The site on this target, a bacterial transposase IS200-like domain-containing protein, sets aromatic and aliphatic side chains among exposed glutamates and arginines. A binder has to cover the greasy surface without stranding the charges beside it.

Target sequence: MRRRHQRLNFVGSLHFVTTVTLERGNWFVSVNACTEILTIFEHYRKQCGLDCFGYVLMPDHLHALLMQTADDKTVSQFMNSLKRETSKSLHLADFAADTLWRERYDDVLIPGQRAAAARIEYMHYNPVRRGLVTEATDYLWSSVRFYFELSDHGLVTLSRP

Starting nanobody: QVQLVESGGSLVQPGGSLRLSCAASGRSVWSLTMGWFRQAPGKEREFVAAISWSGVRTNYADSAKGRFTLSRDNTKNTVYLQMNSLKPDDTAVYYCAAGRNVTPTSSEKKYDYWGQGTQVTVSS

Structure prediction before any mutation:
């Protein structure tokens, strides 16, 4: 049975994506690892012309809210490039996994601004809920600091919903 | 900076209803958690209710649960407090507050911006 709404790609489609490390390995803990993942994320976001409305890089997974802006450059293409290139990069840095990510990722179409805001809040709260920080604004690897205007220089260029 | 302007406070009979509004304006208003506190004469300011930026998360003080409903309209950067079944004990100045907290907390320290207050009086 096919999943309803999975990977439906059109200009203006808004996608909440989740990708999880193989066996939920905690690969994204060091500054170097997190910086590398988000640098690759931003490179391919620009290449695919996607708007990013929010993200969080957790030790064992990534969430992002992404919008397709061109017919021939999809969120699926971005995710394939991201997963491939981050796997290569961390493998070369002698992280023992040959495959960084699970084969599949989740892609949920978001129907409007209220649902988008809810997913952004979910992403920003996740480090607090997981006990990584006591305040969301102390977690460097999410979009929260953009939303509270605490930093102009995050690694990912964000769009306002 | 953010400015908060409350409206809707008035005199009402016990059992009556009021709707308070708080409009936010200024820079950076588009992601704030907003809420209401109140202060009766001679008492400490107390938490009433707060709502997250998305509207998904709310928090109500026990005294407000079942009687008050908080909602927001982000196209107007405005929150509304619908107060039903009002009692003389609800008489207070109601203050709008806004903060950079991701979740709607009852801790007044987490709210950076405050309005001037609107008077609600419940009396026969």
């Amino acid at each position: 049975m096919r999943r309803r709404h999975q990977r439906l790609n059109f200009v203006g489609s808004l996608h909440f994506v989740t990708t999880v490390t193989l066996e939920r390995g905690n690969w994204f803990v060091s500054v170097n690892a997190c910086t590398e993942i988000l640098t690759i994320f931003e490179h391919y976001r620009k290449q695919c012309g996607l708007d990013c409305f929010g993200y969080v890089l957790m030790p064992d997974h990534l969430h992002a809210l992404l919008m397709q802006t061109a017919d021939d450059k999809t969120v699926s293409q971005f995710m394939n490039s991201l997963k491939r290139e981050t796997s290569k990069s961390l493998h070369l840095a002698d992280f023992a996994a040959d495959t960084l990510w699970r084969e599949r990722y989740d892609d949920v179409l978001i129907p409007g601004q209220r649902a988008a805001a809810a997913r952004i809040e979910y992403m920003h709260y996740n480090p607090v809920r997981r006990g990584l920080v006591t305040e969301a604004t102390d977690y460097l690897w999410s979009s929260v600091r953009f939303y509270f205007e605490l930093s102009d220089h995050g690694l990912v260029t964000l769009s306002r919903p | 900076q953010v400015q908060l302007v409350e409206s809707g406070g008035s005199l009402v009979q016990p059992g009556g209803s009021l709707r308070l509004s708080c409009a936010a304006s200024g820079r950076s208003v588009w992601s704030l958690t907003m809420g209401w506190f109140r202060q009766a004469p001679g008492k400490e300011r107390e938490f009433v209710a707060a709502i997250s930026w998305s509207g998904v998360r709310t928090n109500y003080a026990d005294s407000a649960k079942g009687r008050f409903t908080l909602s927001r309209d982000n196209t107007k950067n405005t929150v509304y407090l619908q107060m039903n079944s009002l009692k003389p004990d609800d008489t207070a100045v109601y203050y709008c507050a806004a903060g950079r907290n991701v979740t709607p907390t009852s801790s007044e320290k987490k709210y950076d911006y405050w309005g001037q207050g609107t008077q609600v009086t419940v009396s026969s």

Residues are numbered sequentially along each chain, not by an antibody scheme. All structures and binding effects here are computed, and only experiments could confirm them. Each mutant is built on, and compared with, the best design so far: the working design. Substitutions are always in the binder.

## Positions 55 and 101

Does a mutant with G to L at position 55 and N to K at position 101 bind more tightly? No, predicted binding is far weaker. G55 in CDR2 only grazes target R114, and N101 in CDR3 grazes target F148. The mutant has no reliable pose, and neither substitution can be blamed alone.

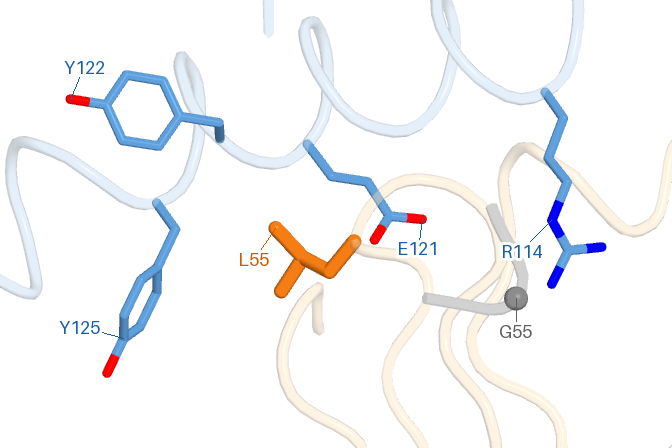
G to L at position 55, overlaid on the earlier pose near R114, E121, Y122 and Y125, with the old side chain gray, the new orange and target residues blue. Each close-up shows one of several predicted models, with close polar atoms joined by dashes; the text goes by what most predictions agree on, which may be fewer bonds.

## Positions 55 and 56

Are G to L at position 55 and V to A at position 56 likely to harm binding? Yes, severely, the prediction says. V56 rests against target A118, which alanine may not reach. Again no dependable pose emerges, making the shared leucine a suspect.

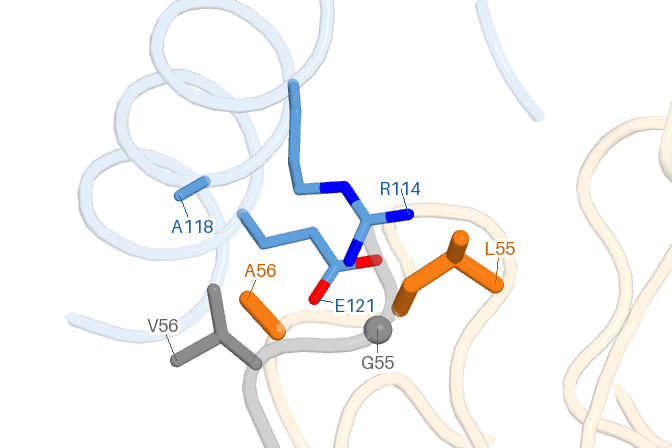
G to L at position 55 and V to A at position 56, with target R114, A118 and E121.

## Position 54

How does S to G at position 54 affect the favourability of binding? It falls sharply in the model, leaving no credible pose. S54 in CDR2 fits against target A117, A118 and E121, hydrogen-bonding to E121 through both backbone and side chain. Glycine removes the hydroxyl and probably loosens the loop.

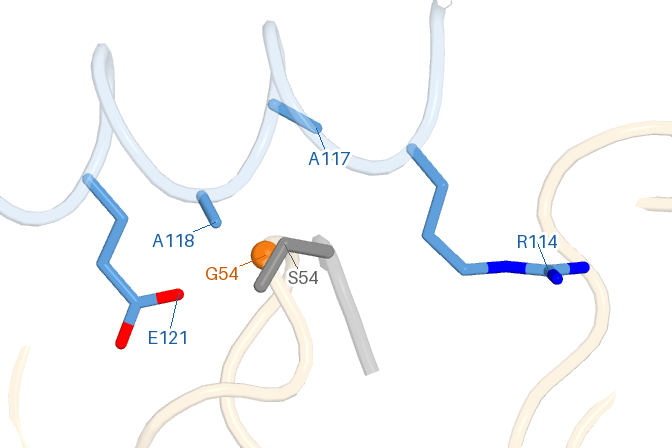
S to G at position 54, with target R114, A117, A118 and E121.

## Positions 28 and 53

Should S to V at position 28 with W to M at position 53 be avoided? No, the pair boosts predicted binding and enters the working design. In CDR1, V28 still touches target E149 but lacks serine's hydrogen bond. In CDR2, W53 meets target A117, I120, Y147 and P161 and bonds to E121 through its backbone, whereas M53 lies against just I120 and E121. Contacts are lost elsewhere too, so they do not explain the gain.

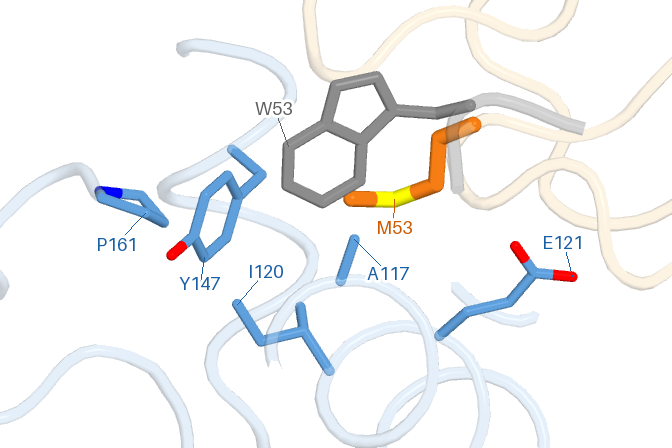
W to M at position 53, with target A117, I120, E121, Y147 and P161.

## Position 101

Were the binder to carry N to R at position 101, how would it fare? Better, by prediction, and the substitution is kept. Asparagine merely brushes target F148, while the long, positive arginine forms a salt bridge with target E135, plausibly the source of the gain. Binder L32 also settles against F148.

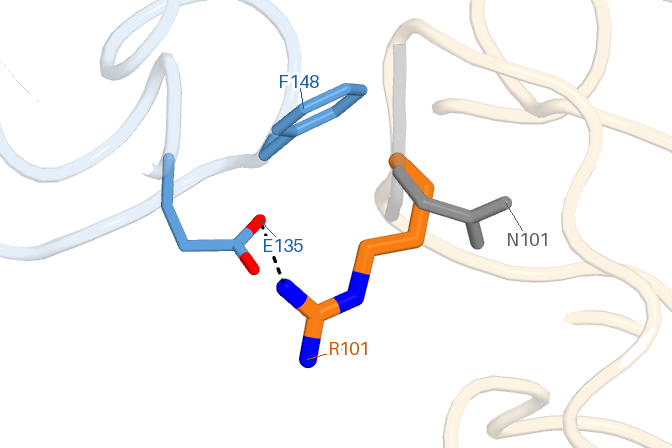
N to R at position 101, with target E135 and F148.

## Positions 27 and 52

Do R to K at position 27 and S to F at position 52 tighten binding? No, it is predicted to be much weaker, with no reliable pose. R27 in CDR1 forms a salt bridge with target E149, near the like-charged R160, and S52 in CDR2 hydrogen-bonds to target E121. Lysine keeps its charge but phenylalanine has no hydroxyl, so position 52 seems the likelier cause.

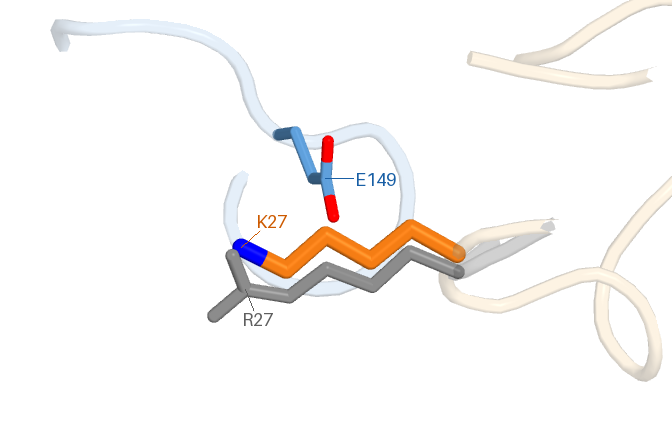
R to K at position 27, overlaid on the earlier pose near target E149.

## Position 28

Is V to P at position 28 likely to be harmful? Yes, the modelled loss is large, and no convincing pose remains. V28 leans on target E149. Proline restricts the backbone and may bend CDR1 away from this surface.

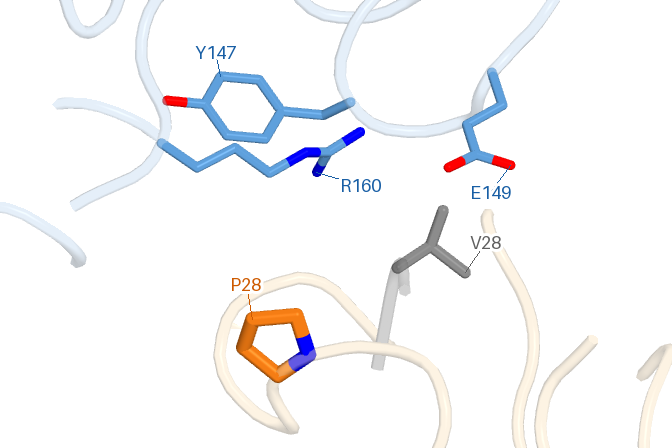
V to P at position 28, overlaid on the earlier pose near target Y147, E149 and R160.

## Position 100

What does R to E at position 100 do to the favourability of binding? The computed value drops steeply. Both side chains lie against target F148, but in the mutant binder L32 and V102 lose that ring while V28 and S31 gain it. A negative charge probably suits this acidic region poorly.

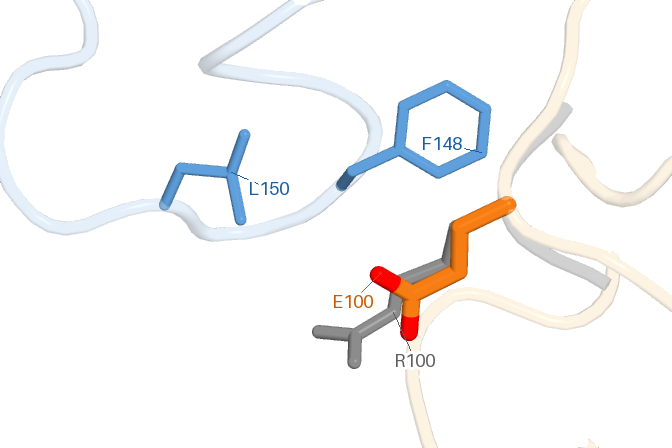
R to E at position 100, with target F148 and L150.

## Position 52

Should S to Y at position 52 be avoided? Yes, predicted binding falls greatly and the pose becomes uncertain. Tyrosine has a hydroxyl, but on a long, bulky ring. Together with the phenylalanine mutant, this suggests that the hydrogen bond to target E121 needs a small donor.

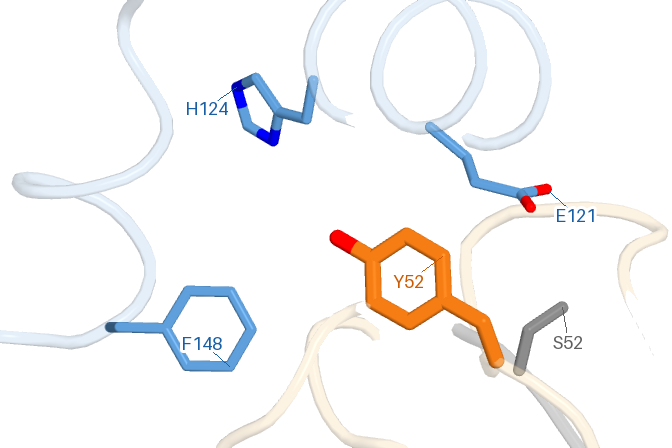
S to Y at position 52, with target E121, H124 and F148.

## Position 53

How would the binder fare with M to W at position 53? Worse, the model indicates. Methionine now touches target A117, I120 and E121, while tryptophan keeps only the first two, and binder W30 shifts from I120 toward R160. Two large rings may crowd this patch. The reversal supports methionine's part in the earlier paired gain.

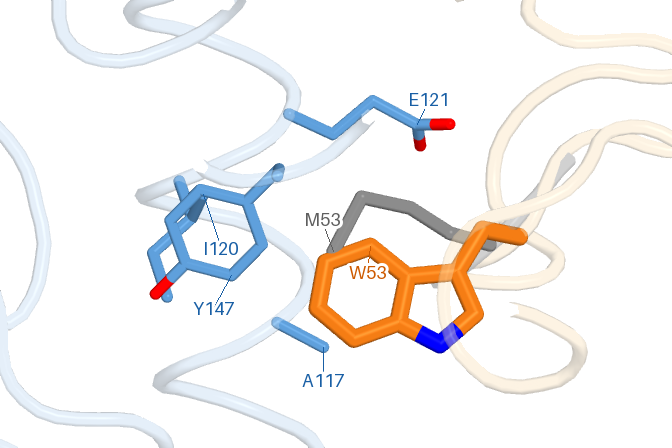
M to W at position 53, with target A117, I120, E121 and Y147.

## Position 30

Does W to F at position 30 give tighter binding? Yes, by prediction, so it joins the working design. This CDR1 residue keeps its contacts with target I120, Y147 and P161 and adds A117. Binder V28 and S31 also reach target F148, and R27 meets R160. The smaller ring apparently lets the loop sit closer.

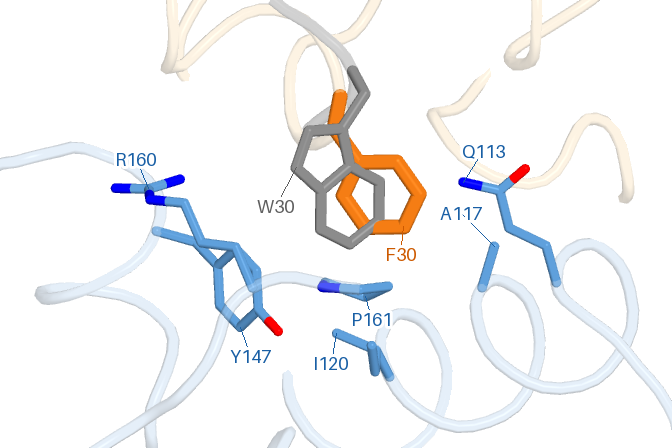
W to F at position 30, with target A117, I120, Y147 and P161.

## Position 100 again

Is R to P at position 100 likely to hurt? Yes, the predicted damage is large, with no trustworthy pose. R100 now both covers target F148 and hydrogen-bonds to its backbone. Proline, like glutamate, lacks arginine's charge and side-chain donors, and it may also distort CDR3.

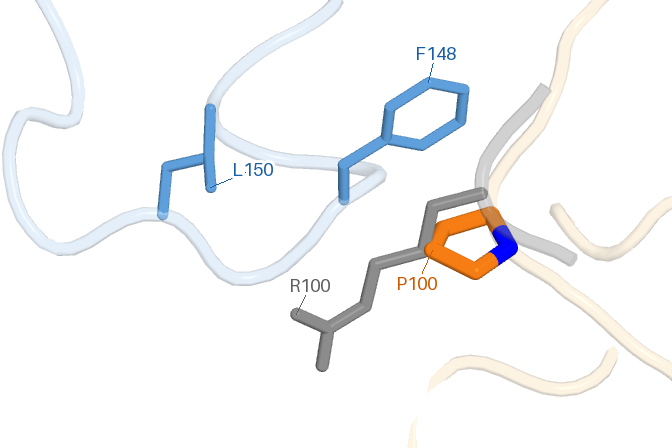
R to P at position 100, with target F148 and L150.

## Position 107

How is the favourability of binding affected by S to T at position 107? It is essentially unchanged in the model, and serine stays. Neither residue makes lasting contact with the target from this part of CDR3.

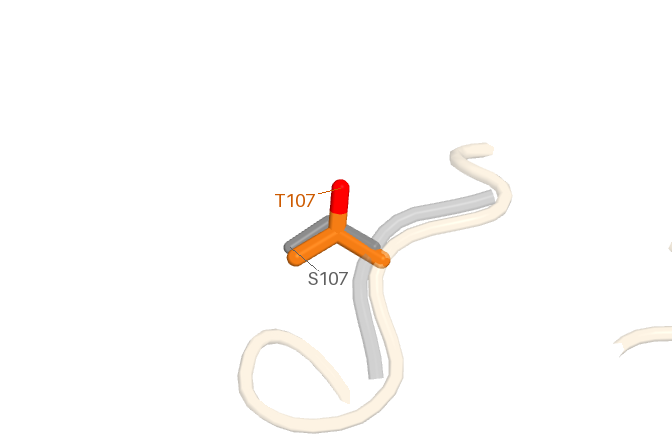
S to T at position 107, with no target residue close enough to draw.

## Position 54 again

Should S to R at position 54 be avoided? Yes, computed binding drops sharply, with no reliable pose. Arginine could in principle pair with target E121, but it probably cannot fit serine's space against A117 and A118. With glycine also faring poorly, both size and hydroxyl seem to matter.

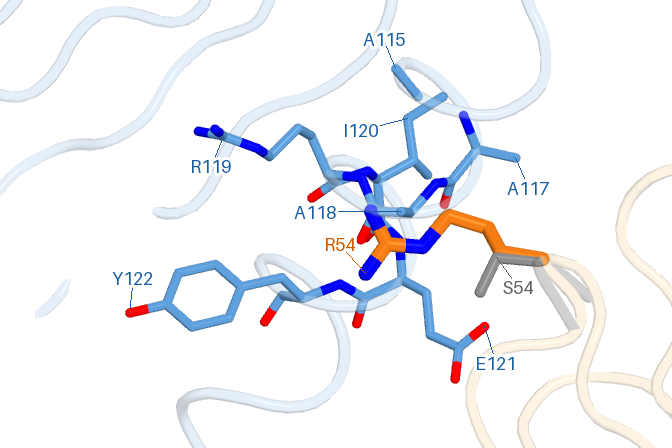
S to R at position 54, overlaid on the earlier pose near target A117, A118 and E121.

## Position 55

Were the binder to carry G to R at position 55, how would it do? Far worse, by prediction, again without a dependable pose. G55 only skims target E121, so lost contacts explain little. As with leucine, a large side chain may clash, or the turn may need glycine's backbone freedom.

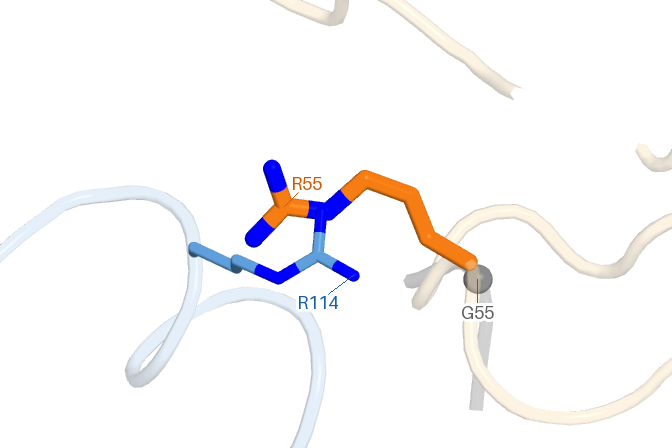
G to R at position 55, overlaid on the earlier pose near target R114.

## Position 103

Does T to V at position 103 make binding tighter? No, predicted binding is about the same, and threonine stays. These similarly shaped side chains both rest on target Y125, suggesting that this CDR3 contact does not need the hydroxyl.

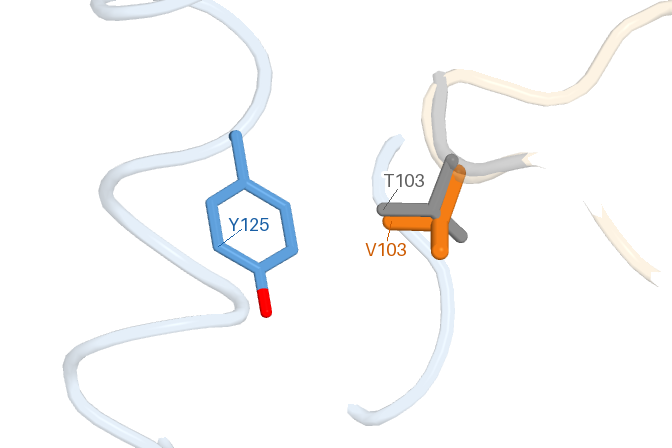
T to V at position 103, with target Y125.

## What the target asks of a binder

The best design carries S to V at position 28, W to F at position 30, W to M at position 53 and N to R at position 101. It is predicted to bind far better than the start, with a confidently modelled interface.

Final sequence: QVQLVESGGSLVQPGGSLRLSCAASGRVVFSLTMGWFRQAPGKEREFVAAISMSGVRTNYADSAKGRFTLSRDNTKNTVYLQMNSLKPDDTAVYYCAAGRRVTPTSSEKKYDYWGQGTQVTVSS

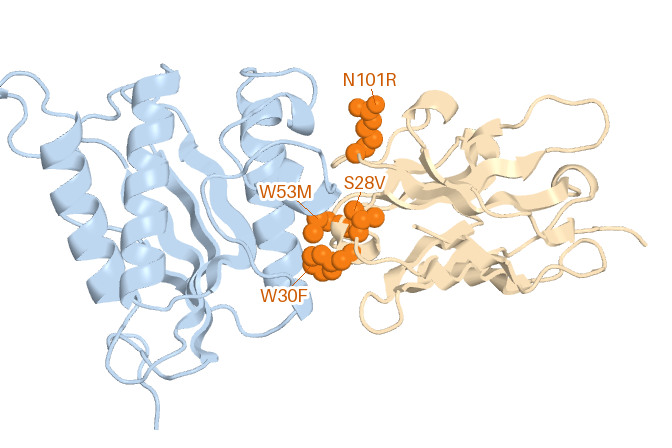
The final complex, target pale blue and binder pale orange, with side chains that differ from the start as orange spheres.

The predictions favor small hydroxyl side chains at binder positions 52 and 54, which hold target E121 together with R57, and glycine at 55. On the nonpolar patch around target A117 and I120, they prefer F30 and M53 to tryptophans. Target F148 is surrounded by binder V28, S31, L32, R100 and V102, while target Y125 accepts threonine or valine at 103. Positive side chains meet the other glutamates: R101 and K110 at target E135, and R27 at target E149.

The same predictions argue against bulk at 52, 54 and 55, glycine at 54, proline at 28 or 100, and a negative charge at 100.